# Editing a minibinder against rice expansin-B6

The surface covered by this binder lies on the expansin-like EG45 domain of rice expansin-B6. It centres on a β-strand with backbone groups available for pairing, bordered by hydrophobic side chains, neighbouring loops and several charged residues.

Target sequence: GGACGFKNVNQYPFSSMTSCGNEPIFKDGKGCGSCYQIRCNKDPSCSGNIETVIITDMNYYPVARYHFDLSGTAFGAMAKPGLNDKLRHSGIIDIQFRRVPCNYPGL

Starting 63-residue binder: EWHPSRIMNFEPEHKKDPKLFYEKILSYEKKLKETGEDDPENKEFLKNMKKTYKKMVKKLKKQ

Modelled complex:
């Protein structure tokens, strides 16, 4: 279950809507279980839909100041129906994010 | 409220193999130049991805 120690993140309630966070997000573990809304709307394959992910792991890639390494499920949720593969091959994707309260049962 | 960021999709096999990771970075760099999207922020993103590649190679040499 990643650096945060969550079990079975592919099952209810997370249902694979998870992400790694880099240092400003993960905060040496203090960011574990934090929730973020994420969307993309610049790329033609982006749906613009808002998706919620929970931080379950760390990444140490200094890619951006705030970097999300989304699960495949969470990444695919940003795409229009049928355009998941196209979005995955678009390259660098502009996203927007914000911290939100989690709404998971038992957490 | 909303904050910007940038991400790049990586499959698990790209994360395991520094050569594939780097090839993906170069492919996207070329694509950005062809589409005119190689602005300073995208250039900085790619620069940071190349630093990540160096860390991957360094880690493998320690194994």

All structures here were computed, and each effect reflects a prediction about the interface rather than a measurement.

Initially, the binder's strand paired with target Ile93, Ile95 and Phe97, while its helices covered target Val63 and Ile92. Each round edited the baseline, meaning the best binder so far.

## Round 1: proline 4 to serine

The predicted outcome of changing proline 4 to serine was essentially no change, so proline stayed. Both residues at this strand position merely grazed target Ile95 and Phe97, suggesting that little depended on the side chain.

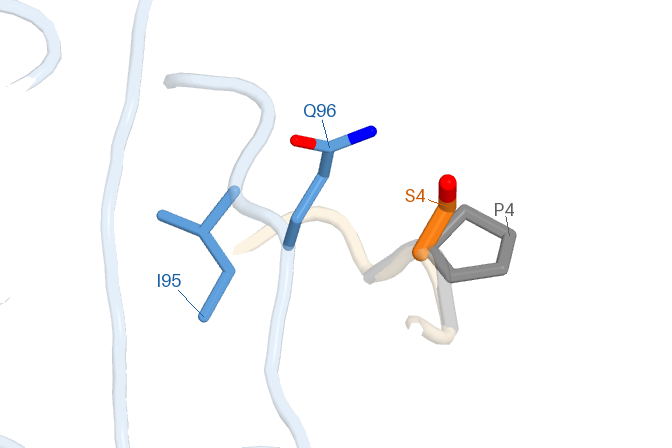
Proline 4 to serine, with the old side chain gray, the new one orange, and target Ile95 and Gln96 blue. These views use one predicted model apiece and draw its polar contacts as dashes; a bond that most other predictions lack is treated as absent in the text.

## Round 2: serine 5 to threonine

With serine 5 changed to threonine, predicted binding remained about the same, and serine was retained. Threonine preserved the strand's hydrogen bonds to target Tyr66 and Ile95 and added packing against Tyr66, but the binder's first helix lost contacts.

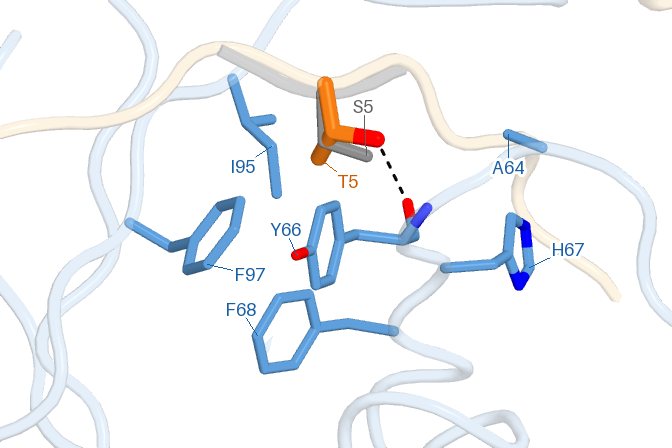
Serine 5 to threonine, beside target Tyr66, Ile95 and Phe97.

## Round 3: threonine 35 to arginine

Changing threonine 35 to arginine was computed to be favorable and entered the baseline. Threonine, in the first helix, had made no consistent contact. The longer arginine reached target Lys42 and formed a salt bridge with target Asp94, a charge pairing that plausibly explained the gain.

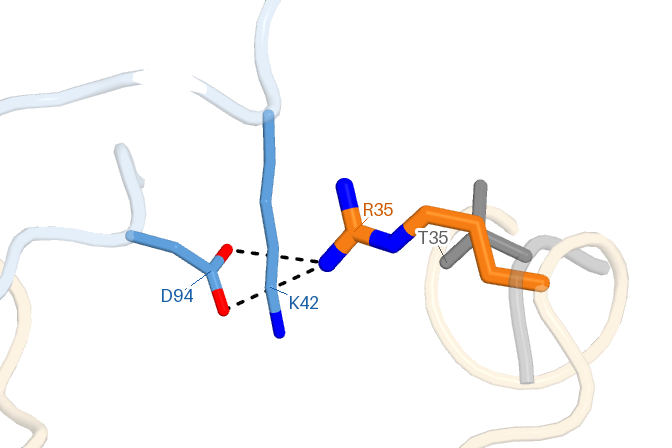
Threonine 35 to arginine near target Lys42 and Asp94, with the old binder superimposed on the new pose.

## Round 4: isoleucine 7 to alanine

In the model, changing isoleucine 7 to alanine appeared to improve binding, and the edit was kept. Alanine gave up target Phe75 and Met78 but still touched Leu70 and Ile95 and paired with Ile93. Binder Ser5 gained packing against target Tyr66 and Phe68, so the smaller side chain may have let the strand settle better.

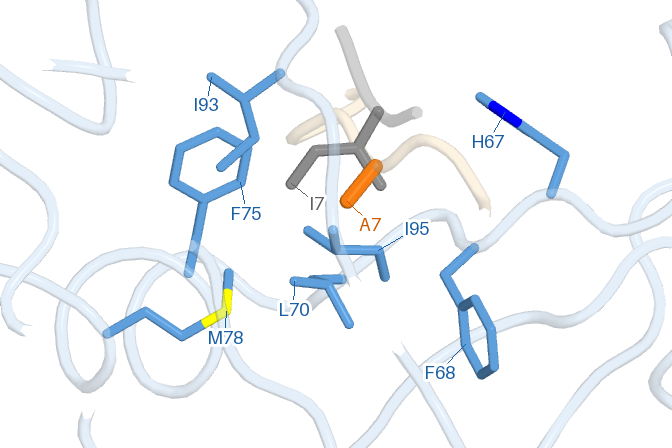
Isoleucine 7 to alanine, among target Leu70, Phe75, Met78 and Ile95.

## Round 5: methionine 8 to tryptophan

The methionine 8 to tryptophan variant behaved much like the baseline in the prediction and was set aside. Both strand residues paired with target Phe68 and Leu70. The large indole also reached target Tyr61 and Asp69, but binder Thr52 lost Tyr61, perhaps cancelling any benefit.

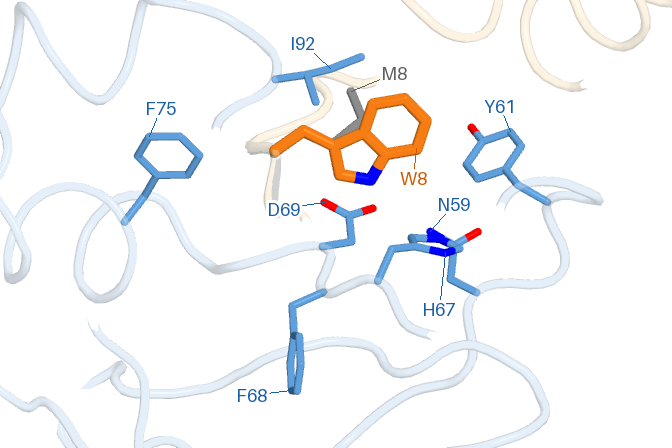
Methionine 8 to tryptophan, with target Tyr61, His67, Asp69 and Ile92.

## Round 6: asparagine 48 to glutamate

Against the baseline, asparagine 48 to glutamate was predicted to be about equivalent, so asparagine remained. This second-helix position kept target Val63 and lost Pro62, and the added charge found no salt-bridge partner.

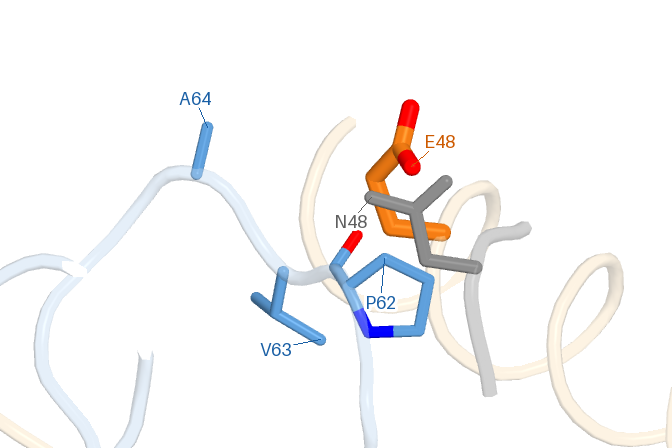
Asparagine 48 to glutamate, beside target Pro62 and Val63.

## Round 7: arginine 6 to methionine

The computed outcome of changing arginine 6 to methionine was a loss, and the edit was dropped. Methionine kept the strand pairing with target Phe68 and lay against Arg65, His67 and Ile92, but the hydrogen bond to His67 disappeared. Binder Tyr28 also lost its hold on target Asp94, and these losses may have outweighed the new packing.

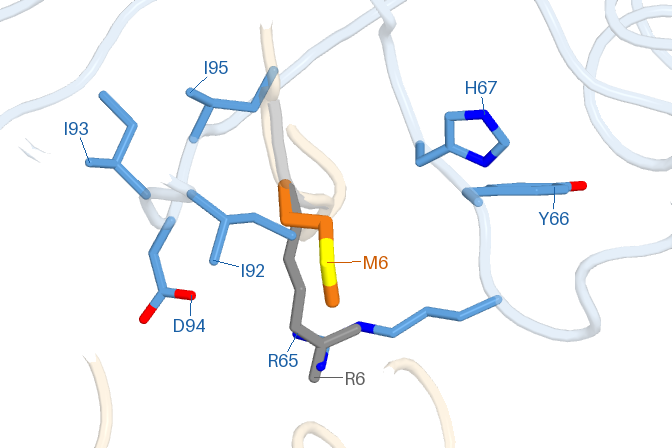
Arginine 6 to methionine, with target Arg65, His67, Ile92 and Asp94.

## Round 8: phenylalanine 10 to methionine

For phenylalanine 10 to methionine, binding was expected to stay roughly unchanged, and the baseline stood. In this binder loop, packing against target Asp69 gave way to a backbone hydrogen bond with the same residue, apparently an even trade.

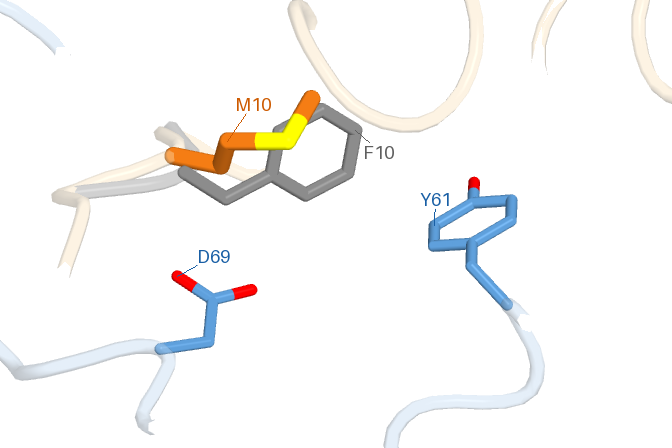
Phenylalanine 10 to methionine, near target Tyr61 and Asp69.

## Round 9: proline 4 to serine and arginine 6 to proline

Together, proline 4 to serine and arginine 6 to proline were predicted to be unfavorable, and the pair was discarded. Binder Ser4 remained peripheral, while Pro6 lost arginine's pairing with target Phe68 and contact with Ile92. Between them, Ser5 lost packing against target Tyr66 and Phe68. The strand seemed less well seated, though neither edit could be blamed alone.

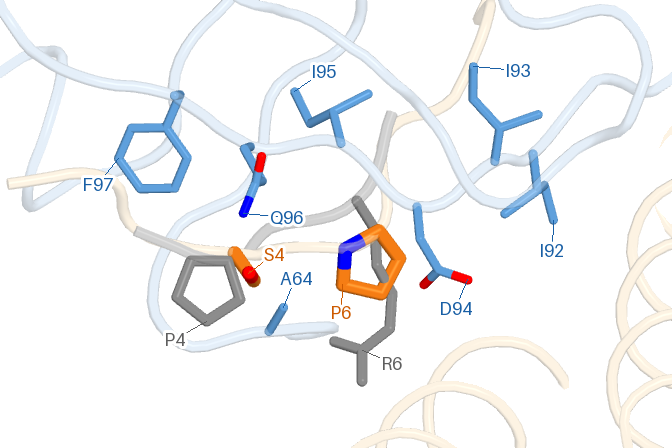
Proline 4 to serine and arginine 6 to proline, along target Ile92 through Phe97.

## Round 10: asparagine 9 to glutamate and glutamate 41 to aspartate

Changing asparagine 9 to glutamate and glutamate 41 to aspartate left the modelled binder better at engaging the target, and both were carried forward. On the strand, Glu9 lost asparagine's hydrogen bond to target Leu70, kept Phe75, and gained Gly72 and a salt bridge with Arg88, which binder Glu11 relinquished. In the second helix, Asp41 only brushed target Arg65, where glutamate had made no lasting contact. The new bridge offered a plausible explanation, but this round did not separate the edits.

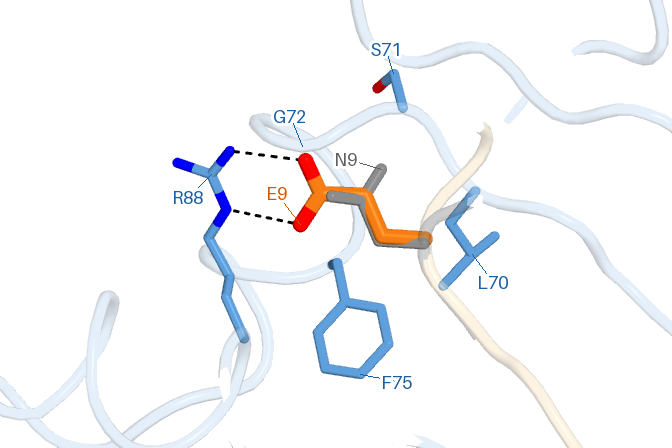
Asparagine 9 to glutamate, with target Gly72, Phe75 and Arg88.

## Round 11: alanine 7 to valine and lysine 24 to isoleucine

The variant combining alanine 7 to valine with lysine 24 to isoleucine was predicted to be a poorer binder and was not kept. Valine added packing against target Phe75 and Ile93, while Ile24, in the first helix, touched target Gly91 and Ile92 as lysine had. Binder Ser5 lost its packing against target Tyr66 and Phe68. That fitted the idea that bulk at position 7 unsettles the strand, although Ile24 could also have contributed.

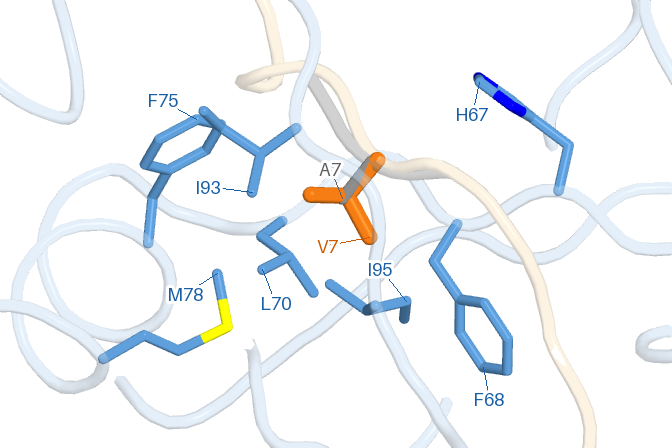
Alanine 7 to valine, among target Leu70, Phe75, Ile93 and Ile95.

## Round 12: arginine 6 to proline

Compared with the baseline, arginine 6 to proline gave slightly stronger predicted binding and was adopted. This time proline preserved the pairing with target Phe68 and rested against Arg65, which also gained a hydrogen bond from binder Asn42. Its ring may have steadied the local backbone. Both position 4 and the baseline differed from round 9, so the contrast had no single identifiable cause.

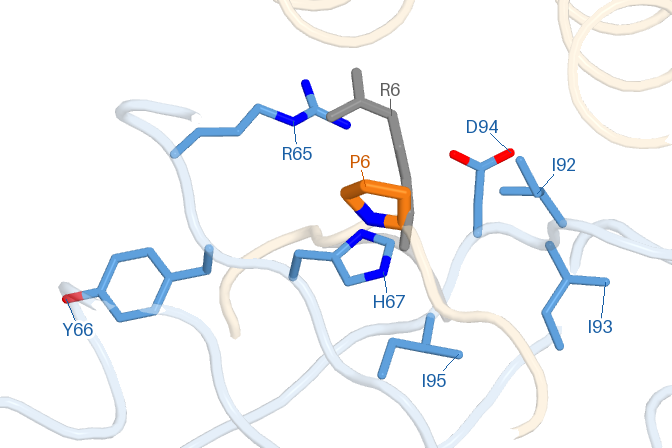
Arginine 6 to proline, beside target Arg65, Tyr66 and His67.

## Round 13: lysine 24 to asparagine

The predicted result of changing lysine 24 to asparagine was weaker engagement, so lysine stayed. Asparagine hydrogen-bonded to the backbone of target His89 and touched Ser90 and Gly91, but lost Ile92. Lysine's long aliphatic stem may have suited that hydrophobic residue better.

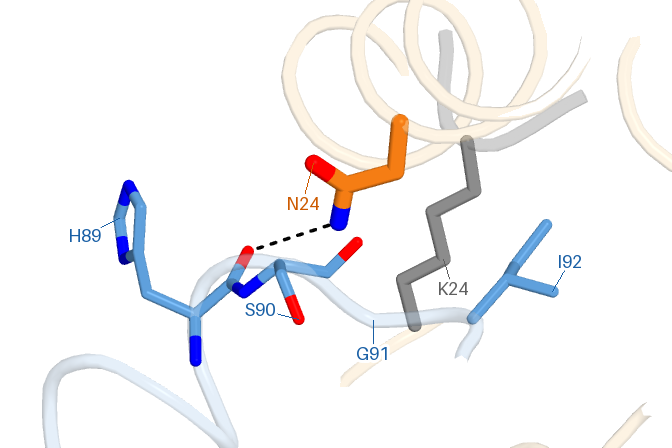
Lysine 24 to asparagine, beside target His89 through Ile92.

## Round 14: proline 6 to phenylalanine

With proline 6 changed to phenylalanine, computed binding deteriorated, and proline was retained. Phenylalanine kept the pairing with target Phe68 and gained a backbone hydrogen bond to His67, but packed against Ala64 instead of Arg65. Binder Glu9 lost target Phe75 and binder Phe21 lost target Tyr61, suggesting that accommodating the ring disturbed the wider interface.

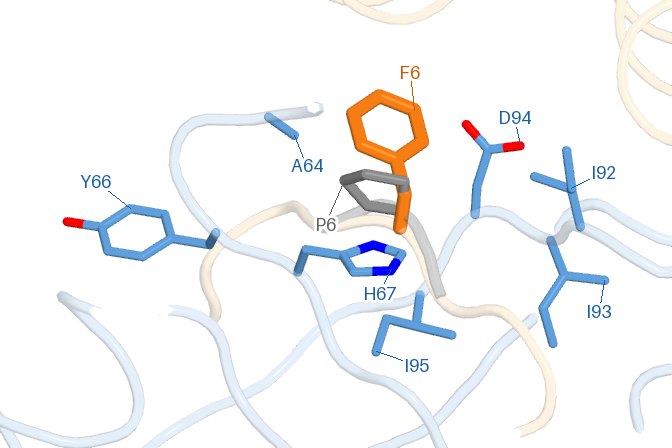
Proline 6 to phenylalanine, near target Ala64 and His67.

## Round 15: glutamate 9 to asparagine

Returning glutamate 9 to asparagine was predicted to be strongly unfavorable, so glutamate stayed. Asparagine kept target Phe75 and hydrogen-bonded to Leu70 and Gly91, but forfeited the Arg88 salt bridge. Binder Pro6 also lost target Arg65 and Phe68. With binder Asp41 still present, this reversal isolated the importance of Glu9, probably through its charge.

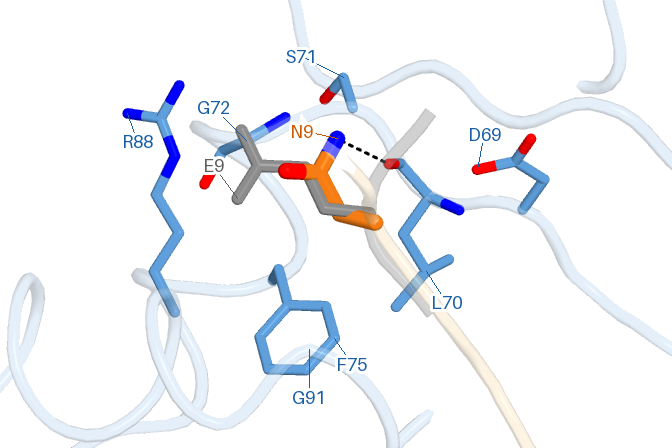
Glutamate 9 to asparagine, with target Leu70, Phe75, Arg88 and Gly91.

## The resulting design

The best design came from round 12 and carried Pro6, Ala7, Glu9, Arg35 and Asp41. Its predicted binding was far better than at the start, with moderate confidence in the modelled interface.

Final sequence: EWHPSPAMEFEPEHKKDPKLFYEKILSYEKKLKERGEDDPDNKEFLKNMKKTYKKMVKKLKKQ

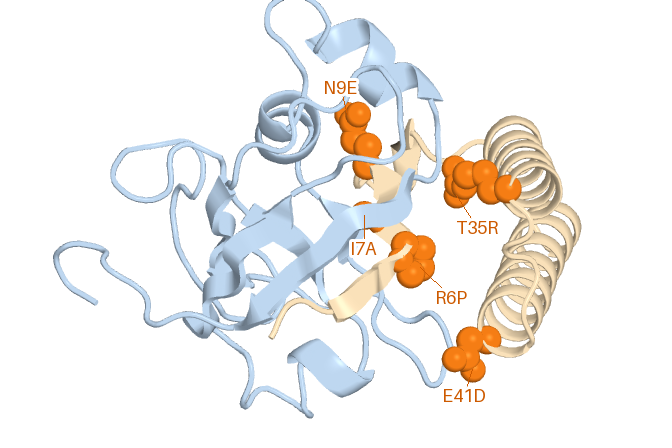
The final complex, with the target pale blue, the binder pale orange, and side chains that differ from the start as orange spheres.

## What this target wants

The predictions favored a binder strand paired on both sides: positions 3, 5 and 7 with target Phe97, Ile95 and Ile93, and positions 6 and 8 with target Phe68 and Leu70. Binder Trp2, Tyr28 and Phe45 supplied aromatic packing, although none was edited.

The preferred side chains were an acid at 9 facing target Arg88, arginine at 35 reaching target Asp94, a small residue at 7, and lysine at 24 against target Ile92. Proline at 6 helped slightly, depending on context. The models argued most strongly against losing Glu9, and also against methionine or phenylalanine at 6, branched bulk at 7 and asparagine at 24. The single edits tried at 4, 5, 8, 10 and 48 made little predicted difference.